Biochemist: What surface does this minibinder cover on its target, a sugar kinase from Gordonibacter?

Target: MEKQTSHIARRARPRGPVGRLPDDPVILGLDVGGTHTKMAAFDFDGELLGAHAFDSQRVLAAGSQGSIAHEAEAALARAGVEAGQVAAVGLAIPGSVSEGGSLELCPNIDLDLEACTSLLRARFPQARLAVLNDADAAVLGDCWRGSASEHAGGNVALVTLGTGVGAGFVFRGVLYGSAHGAAGEVGHLCVDPREQEPCSCGRAGCLEQYASAKGLVHTARREHAARRELASRTAASPSLEDAARAAAEAFPDARAVLDAAARRDPSACAALERFSEALGFGLSQIACVVDPDVLVLGGGLSERADLFLGAVRARYRACALPPCRNTPIVVSKLGNACGMYGAASRALDLLARGECSGTGERLL

Starting binder: GDDDLSDDERRRRFRRLTRYFEATQRELRATGDSLPMIERILNLLIILAQQKPSLRKIAKLERRLAEQIAAQRRWRARRAR

Structure prediction before any mutation:
Amino acid sequence: MEKQTSHIARRARPRGPVGRLPDDPVILGLDVGGTHTKMAAFDFDGELLGAHAFDSQRVLAAGSQGSIAHEAEAALARAGVEAGQVAAVGLAIPGSVSEGGSLELCPNIDLDLEACTSLLRARFPQARLAVLNDADAAVLGDCWRGSASEHAGGNVALVTLGTGVGAGFVFRGVLYGSAHGAAGEVGHLCVDPREQEPCSCGRAGCLEQYASAKGLVHTARREHAARRELASRTAASPSLEDAARAAAEAFPDARAVLDAAARRDPSACAALERFSEALGFGLSQIACVVDPDVLVLGGGLSERADLFLGAVRARYRACALPPCRNTPIVVSKLGNACGMYGAASRALDLLARGECSGTGERLL
Amino acid sequence: GDDDLSDDERRRRFRRLTRYFEATQRELRATGDSLPMIERILNLLIILAQQKPSLRKIAKLERRLAEQIAAQRRWRARRAR
């Protein structure tokens, strides 16, 4: 699509010269998570100039006292740049973003998107503003400055492993667009049709039930409780409720599970095995549909990929169709930073296209 | 250097740079090497050149352009195997 082609925006497409860019222009990229928001200032080449992070609930939740614009000043201060240098701002959010920029679903945070964008526009009136889904931002960021940058002309699938499981797709350098904002909801692919426990989405057997932070914790707690219950049958010991409480205390989060697996705790290892089996199978199904040049793992859990990547690759290879069997599975070298790079990359793309009538050429 | 150029000399320099980037963009489109990332970098270089900056300020993007063109050509070579 060579132009803005929404049925309405076609008549209102921006035309004419854009005003002067600020001297030494920079891009802000923000990646909103349910717990933490990461942000950074970048130059036009994607070099990180300064970074900042803040508690999402304290600053962005409805009724909070914080200001996203104030937090942006901290990133600028660390970068040694002035607010007037900001030429574009990218905001990656968890959830679906409509063509009109409306938030349709934002799990894990009651985000007031209109308040956030209004504050950013007021603080940076000279800057272009882009809003996009966090998984889409992750794949864009990795294609720009991450492990997928050498595949920029090809087909890239990035799977984010965090509280949930998301994905973004770039085909021949173009971010794949959604008809309904649901592209990349691979966390809800069915990987076990026999699963009895429902997914939070209301279905059962979803990849996210196993290959997410919450899935890993849930499996580890079930394994721990089952092992504690078995031990109690041979001695006077606590109730089933006590076993569940002990399991929750042993595994309060995914980091605890991964640390215990590194120390070879039986319950944590069993959970990681289930995680790896589901993920490897899920990746094989994604490859069957999109046949990418590379599969990239991102998100917070990918920082500990040393604990599971071999098993994931083995399961993937066992399940993949022959043409896809040797597709590389790599970890993003940007790690948790993918999203803020991708938000900045999207904003930069909007800025670059906004100077032209959709062709990219300029007359002097 | 750059600091000593007359306004006419600066205008002529940046017209040449703009034409150079535009010609590069046309050539890459003609060879099938023009991807969205490459188009973005060239558009940014054209925008910046029109503001008549020092050459140092665009050199980083020019290096990135070369890297992206090389990466695209490697990808095409793999596909043609």

Structural biologist: It covers a helix near the C-terminus, a short central helix and surrounding loops, a mix of hydrophobic and charged patches. All structures and effects here are computed, by comparing modelled interfaces, and none is measured.

Biochemist: What do the binder replacements K57R and W75V, both in helix 3, do?

Structural biologist: The variant is predicted to bind worse. R57 keeps the salt bridge to target D24. V75 only grazes the target, whereas tryptophan lay against its G153, G154 and R172 and hydrogen-bonded to D293. Either replacement could be responsible.

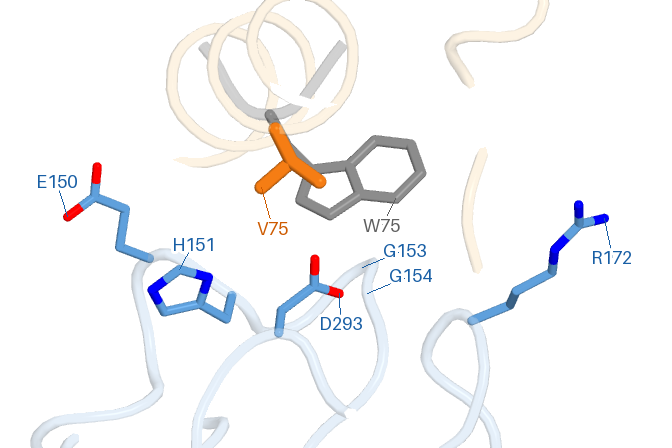
W75V near target G153, G154, R172 and D293, with the old side chain gray, the new one orange and target residues blue. Each close-up shows one of several predicted models, with close polar atoms joined by dashes; some don't hold up in repeat predictions, and the text doesn't count them.

Biochemist: What about R40F with Q50M, in helix 2?

Structural biologist: They are predicted to be severely damaging, and the binder's placement becomes uncertain. Q50 had no stable contact, but R40 hydrogen-bonded to target S345 and paired with D349. Phenylalanine can do neither, a plausible cause.

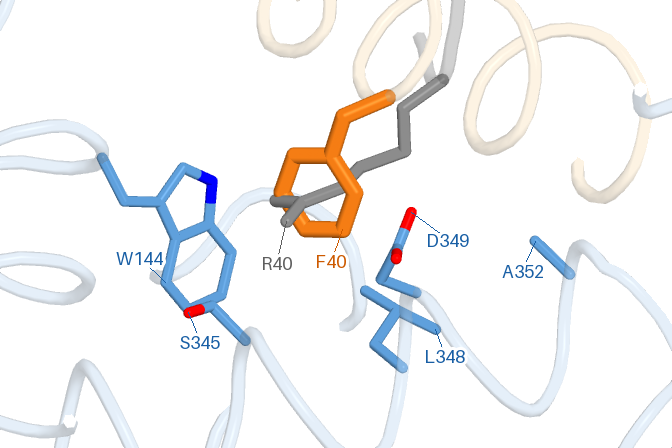
R40F beside target S345, L348 and D349.

Biochemist: And R40N with W75K?

Structural biologist: This pair is expected to hurt greatly, again leaving no reliable model of the complex. Asparagine is short and uncharged, so it probably cannot replace arginine at target D349, though the tryptophan's contacts are given up too.

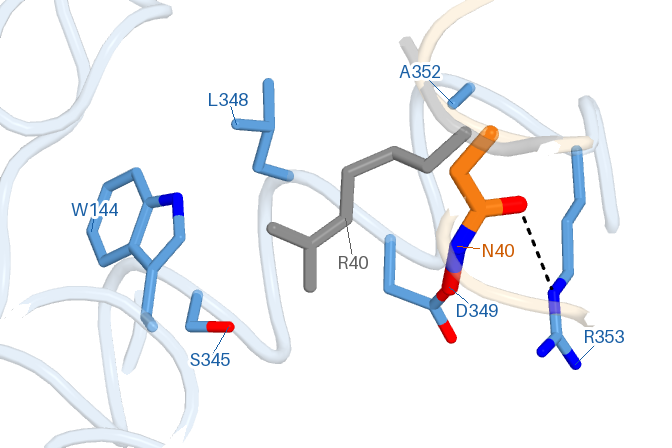
R40N beside target S345, L348 and D349.

Biochemist: Suppose R40K comes with R64Y, in helix 3?

Structural biologist: That is predicted to be neutral, so the starting design stays. The binder shifts, but K40 retains the bonds to target S345 and D349, suggesting that a long cation suits this spot. Y64 trades a salt bridge with target D45 for a hydrogen bond to the W144 backbone.

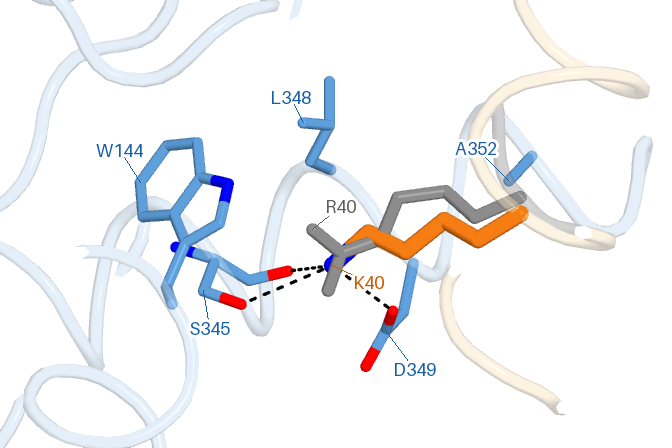
R40K beside target S345, L348 and D349.

Biochemist: How about N43D, in helix 2, with W75R?

Structural biologist: Much worse binding is predicted, with no dependable binding geometry. N43 rested on target A352, and an acid there might be repelled by the same helix's D349 or E355. R75 would bring positive charge near target R172. Both explanations are tentative.

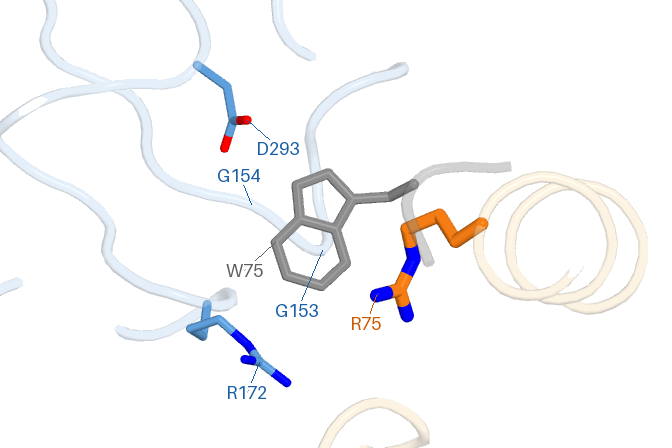
W75R, laid onto the earlier design's pose, near target G154, R172 and D293.

Biochemist: What of R26Q in helix 1 and M37L in helix 2?

Structural biologist: Together they are predicted to be highly deleterious, and the binder cannot be placed with confidence. R26 had no persistent contact, while M37 lay against target W144. Branched leucine may fit that ring less well than flexible methionine, but the effects are not separated.

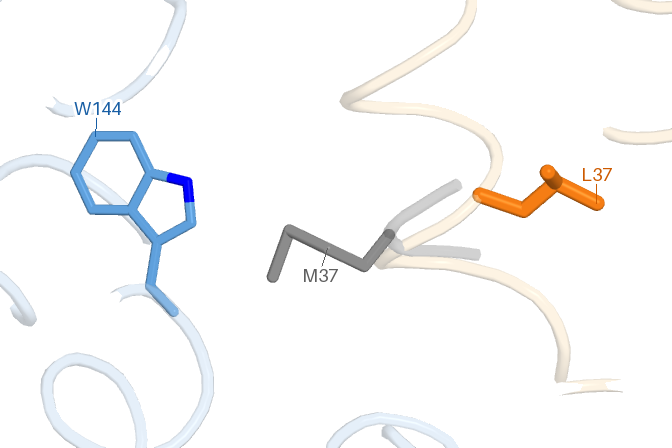
M37L beside target W144.

Biochemist: And L48K in helix 2 with R63M in helix 3?

Structural biologist: They are expected to hurt badly. L48 touched target F44, whereas lysine merely brushes P25 and the binder moves. Position 63 makes no steady contact either way, so I suspect the charge beside a hydrophobic patch.

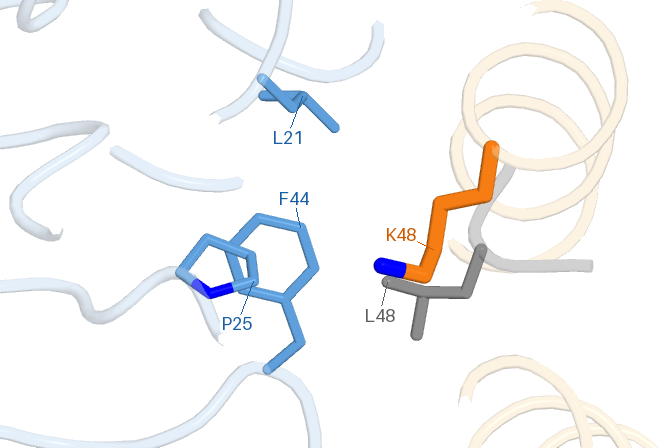
L48K near target L21, P25 and F44.

Biochemist: What happens with Q51L, in helix 2, and R64E?

Structural biologist: The variant is predicted to bind far worse. Leucine cannot make Q51's hydrogen bond to the target L21 backbone and lies against P25 instead. E64 pairs with target R145 rather than D45, and the binder shifts. That new salt bridge apparently does not offset the losses.

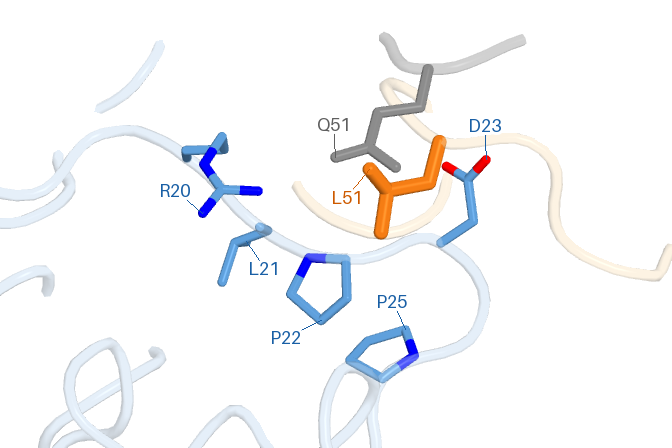
Q51L near target R20, L21 and P25.

Biochemist: And K60N with R63E, both in helix 3?

Structural biologist: These are predicted to be deleterious. N60 loses lysine's salt bridges to target D43 and E47, and the binder repositions. E63 makes no stable contact, but lowering the positive charge near this acidic patch may contribute.

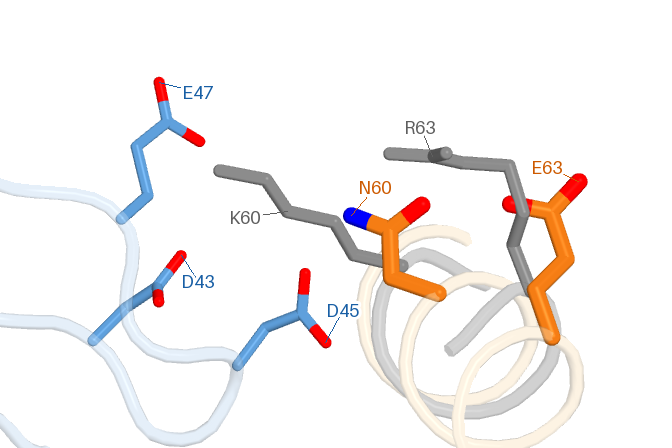
K60N and R63E near target D43, D45 and E47.

Biochemist: What do P36H and I46F do in helix 2?

Structural biologist: They are expected to hurt. Proline sat against target G173, while histidine touches V174 and hydrogen-bonds to D349. F46 newly reaches target I8. The binder shifts and R40 packs less against target S345, so the added contacts may come at the expense of existing ones.

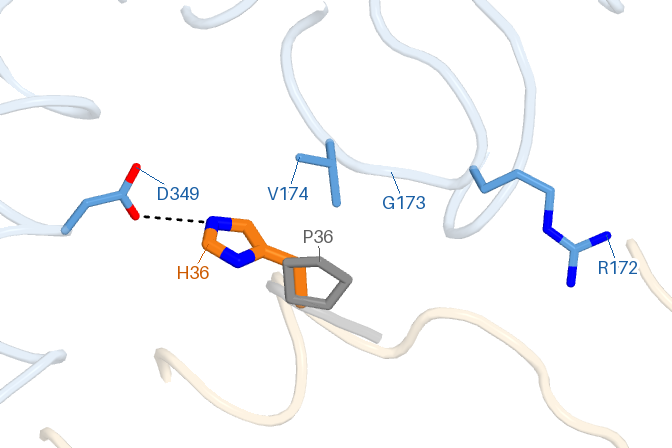
P36H near target G173, V174 and D349.

Biochemist: How do the loop replacements L35S and P53R fare?

Structural biologist: They are predicted to be beneficial, and this becomes the best design so far. S35 gives up most of leucine's contact with target G153. Where proline had no steady contact, R53 hydrogen-bonds to the target L21 backbone and pairs with D23, despite R20 nearby. Binder Q68 also gains a hydrogen bond to the target S149 backbone. R53 is the likelier contributor, though it is not tested alone.

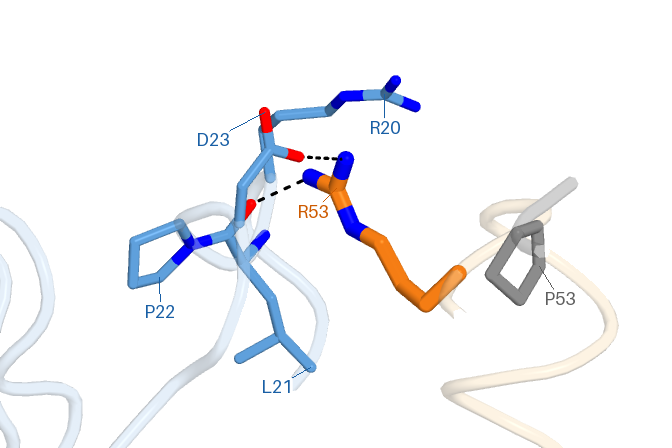
P53R beside target R20, L21, P22 and D23.

Biochemist: On that design, what about L44F in helix 2 and R79Y in helix 3?

Structural biologist: Worse binding is predicted. The phenylalanine keeps leucine's contacts with target F44, L348 and A352 and adds L351. Y79 removes a like charge near target R172 and hydrogen-bonds to D293. However, binder L48, Q51 and K60 each lose a contact, perhaps because the ring crowds the interface.

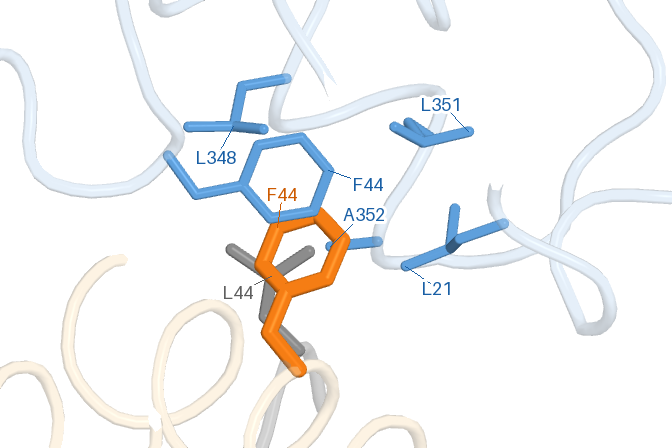
Binder L44F among target F44, L348, L351 and A352.

Biochemist: And K60N with W75S?

Structural biologist: The pair is predicted to be tolerated, with no clear gain, so it is not kept. N60 loses both salt bridges, and S75 has no stable contact. Binder K57 picks up target D43 and R64 bonds to the W144 backbone, which may compensate. Neither K60 nor W75 looks indispensable here, so their loss alone may not explain the earlier setbacks.

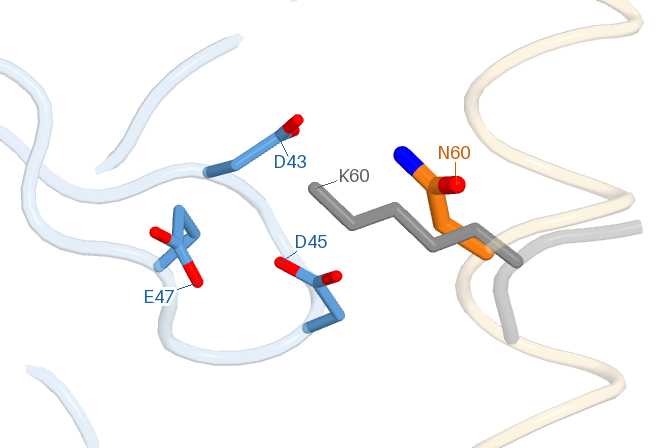
K60N near target D43, D45 and E47.

Biochemist: What about L44Y with Q68L, in helix 3?

Structural biologist: That is predicted to be very damaging. Tyrosine touches target P25 and F44, leaving L348 and A352, and the binder shifts. L68 loses the hydrogen bond to target S149. A large ring with a polar tip may fit the leucine's hydrophobic site poorly.

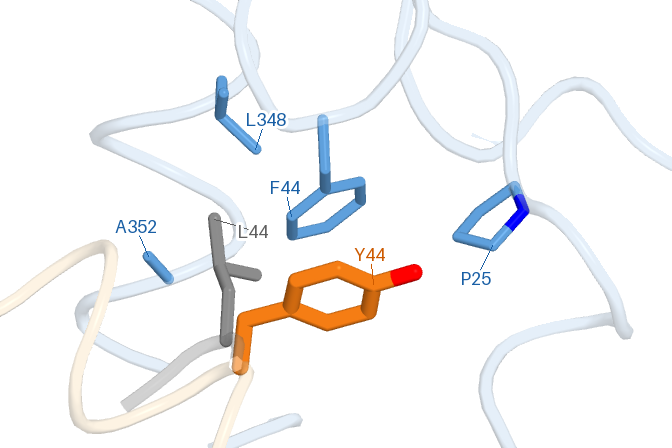
L44Y near target P25, F44, L348 and A352.

Biochemist: And S54G in the loop, with K57I?

Structural biologist: This variant is predicted to be advantageous and becomes the best design so far. I57 gives up the salt bridge to target D24 and settles against D43 and F44, although binder L48 loses its F44 contact. G54 only skims target D23, but its flexibility may let R53 lie against target R20 and L21, as it now does. Either replacement could supply the gain.

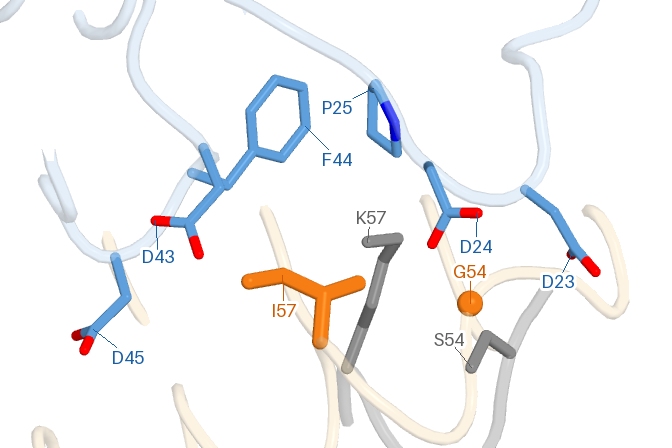
K57I and S54G near target D23, D24, D43 and F44.

Biochemist: What do L44Y and I47W, in helix 2, do to that design?

Structural biologist: They are expected to hurt substantially. Tyrosine loses target F44, which W47 now touches, along with L21, L351 and A352, while giving up isoleucine's contact with E355. The binder shifts, M37 leaves target W144 and R40 packs less on S345 and L348. Two large rings probably overfill the site.

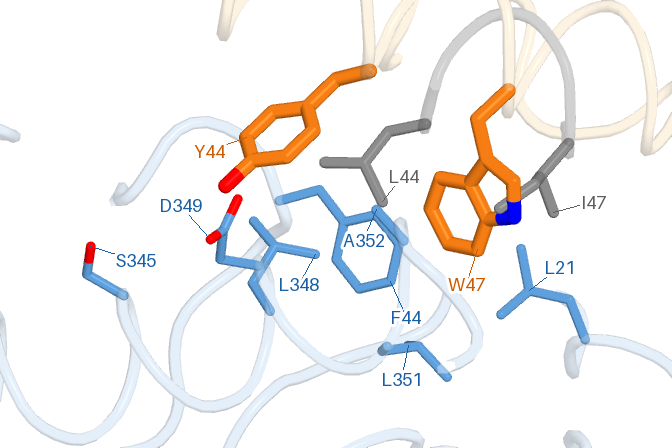
I47W and L44Y among target L21, F44, L348 and A352.

Biochemist: Which design is best overall?

Structural biologist: The one carrying L35S, P53R, S54G and K57I. It is predicted to bind far better than the start, with a confidently modelled interface.

Final binder: GDDDLSDDERRRRFRRLTRYFEATQRELRATGDSSPMIERILNLLIILAQQKRGLRIIAKLERRLAEQIAAQRRWRARRAR

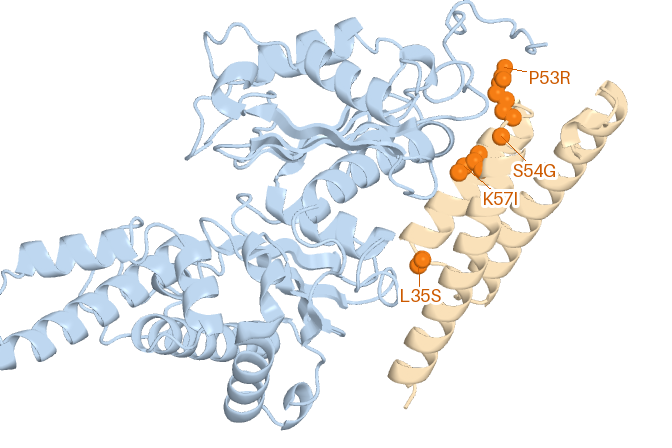
The final complex, with the target pale blue, the binder pale orange and side chains that differ from the start as orange spheres.

Biochemist: So what does this target want from a binder?

Structural biologist: Replacements come in pairs, so these are inferences. The predictions favor a long cation at binder position 40 for target S345 and D349, and aliphatic side chains at 44, 47 and 57 for the patch formed by target L21, F44 and L348. They favor methionine at 37 against target W144, and hydrogen-bond donors at 51 and 53 for the target L21 backbone, with arginine at 53 and perhaps a flexible glycine beside it. Binder positions 60, 64 and 75 add contacts but can change in some combinations. The predictions disfavor losing the charge at 40, aromatic rings at 44 and, less certainly, tryptophan at 47, an acid at 43 or lysine at 48.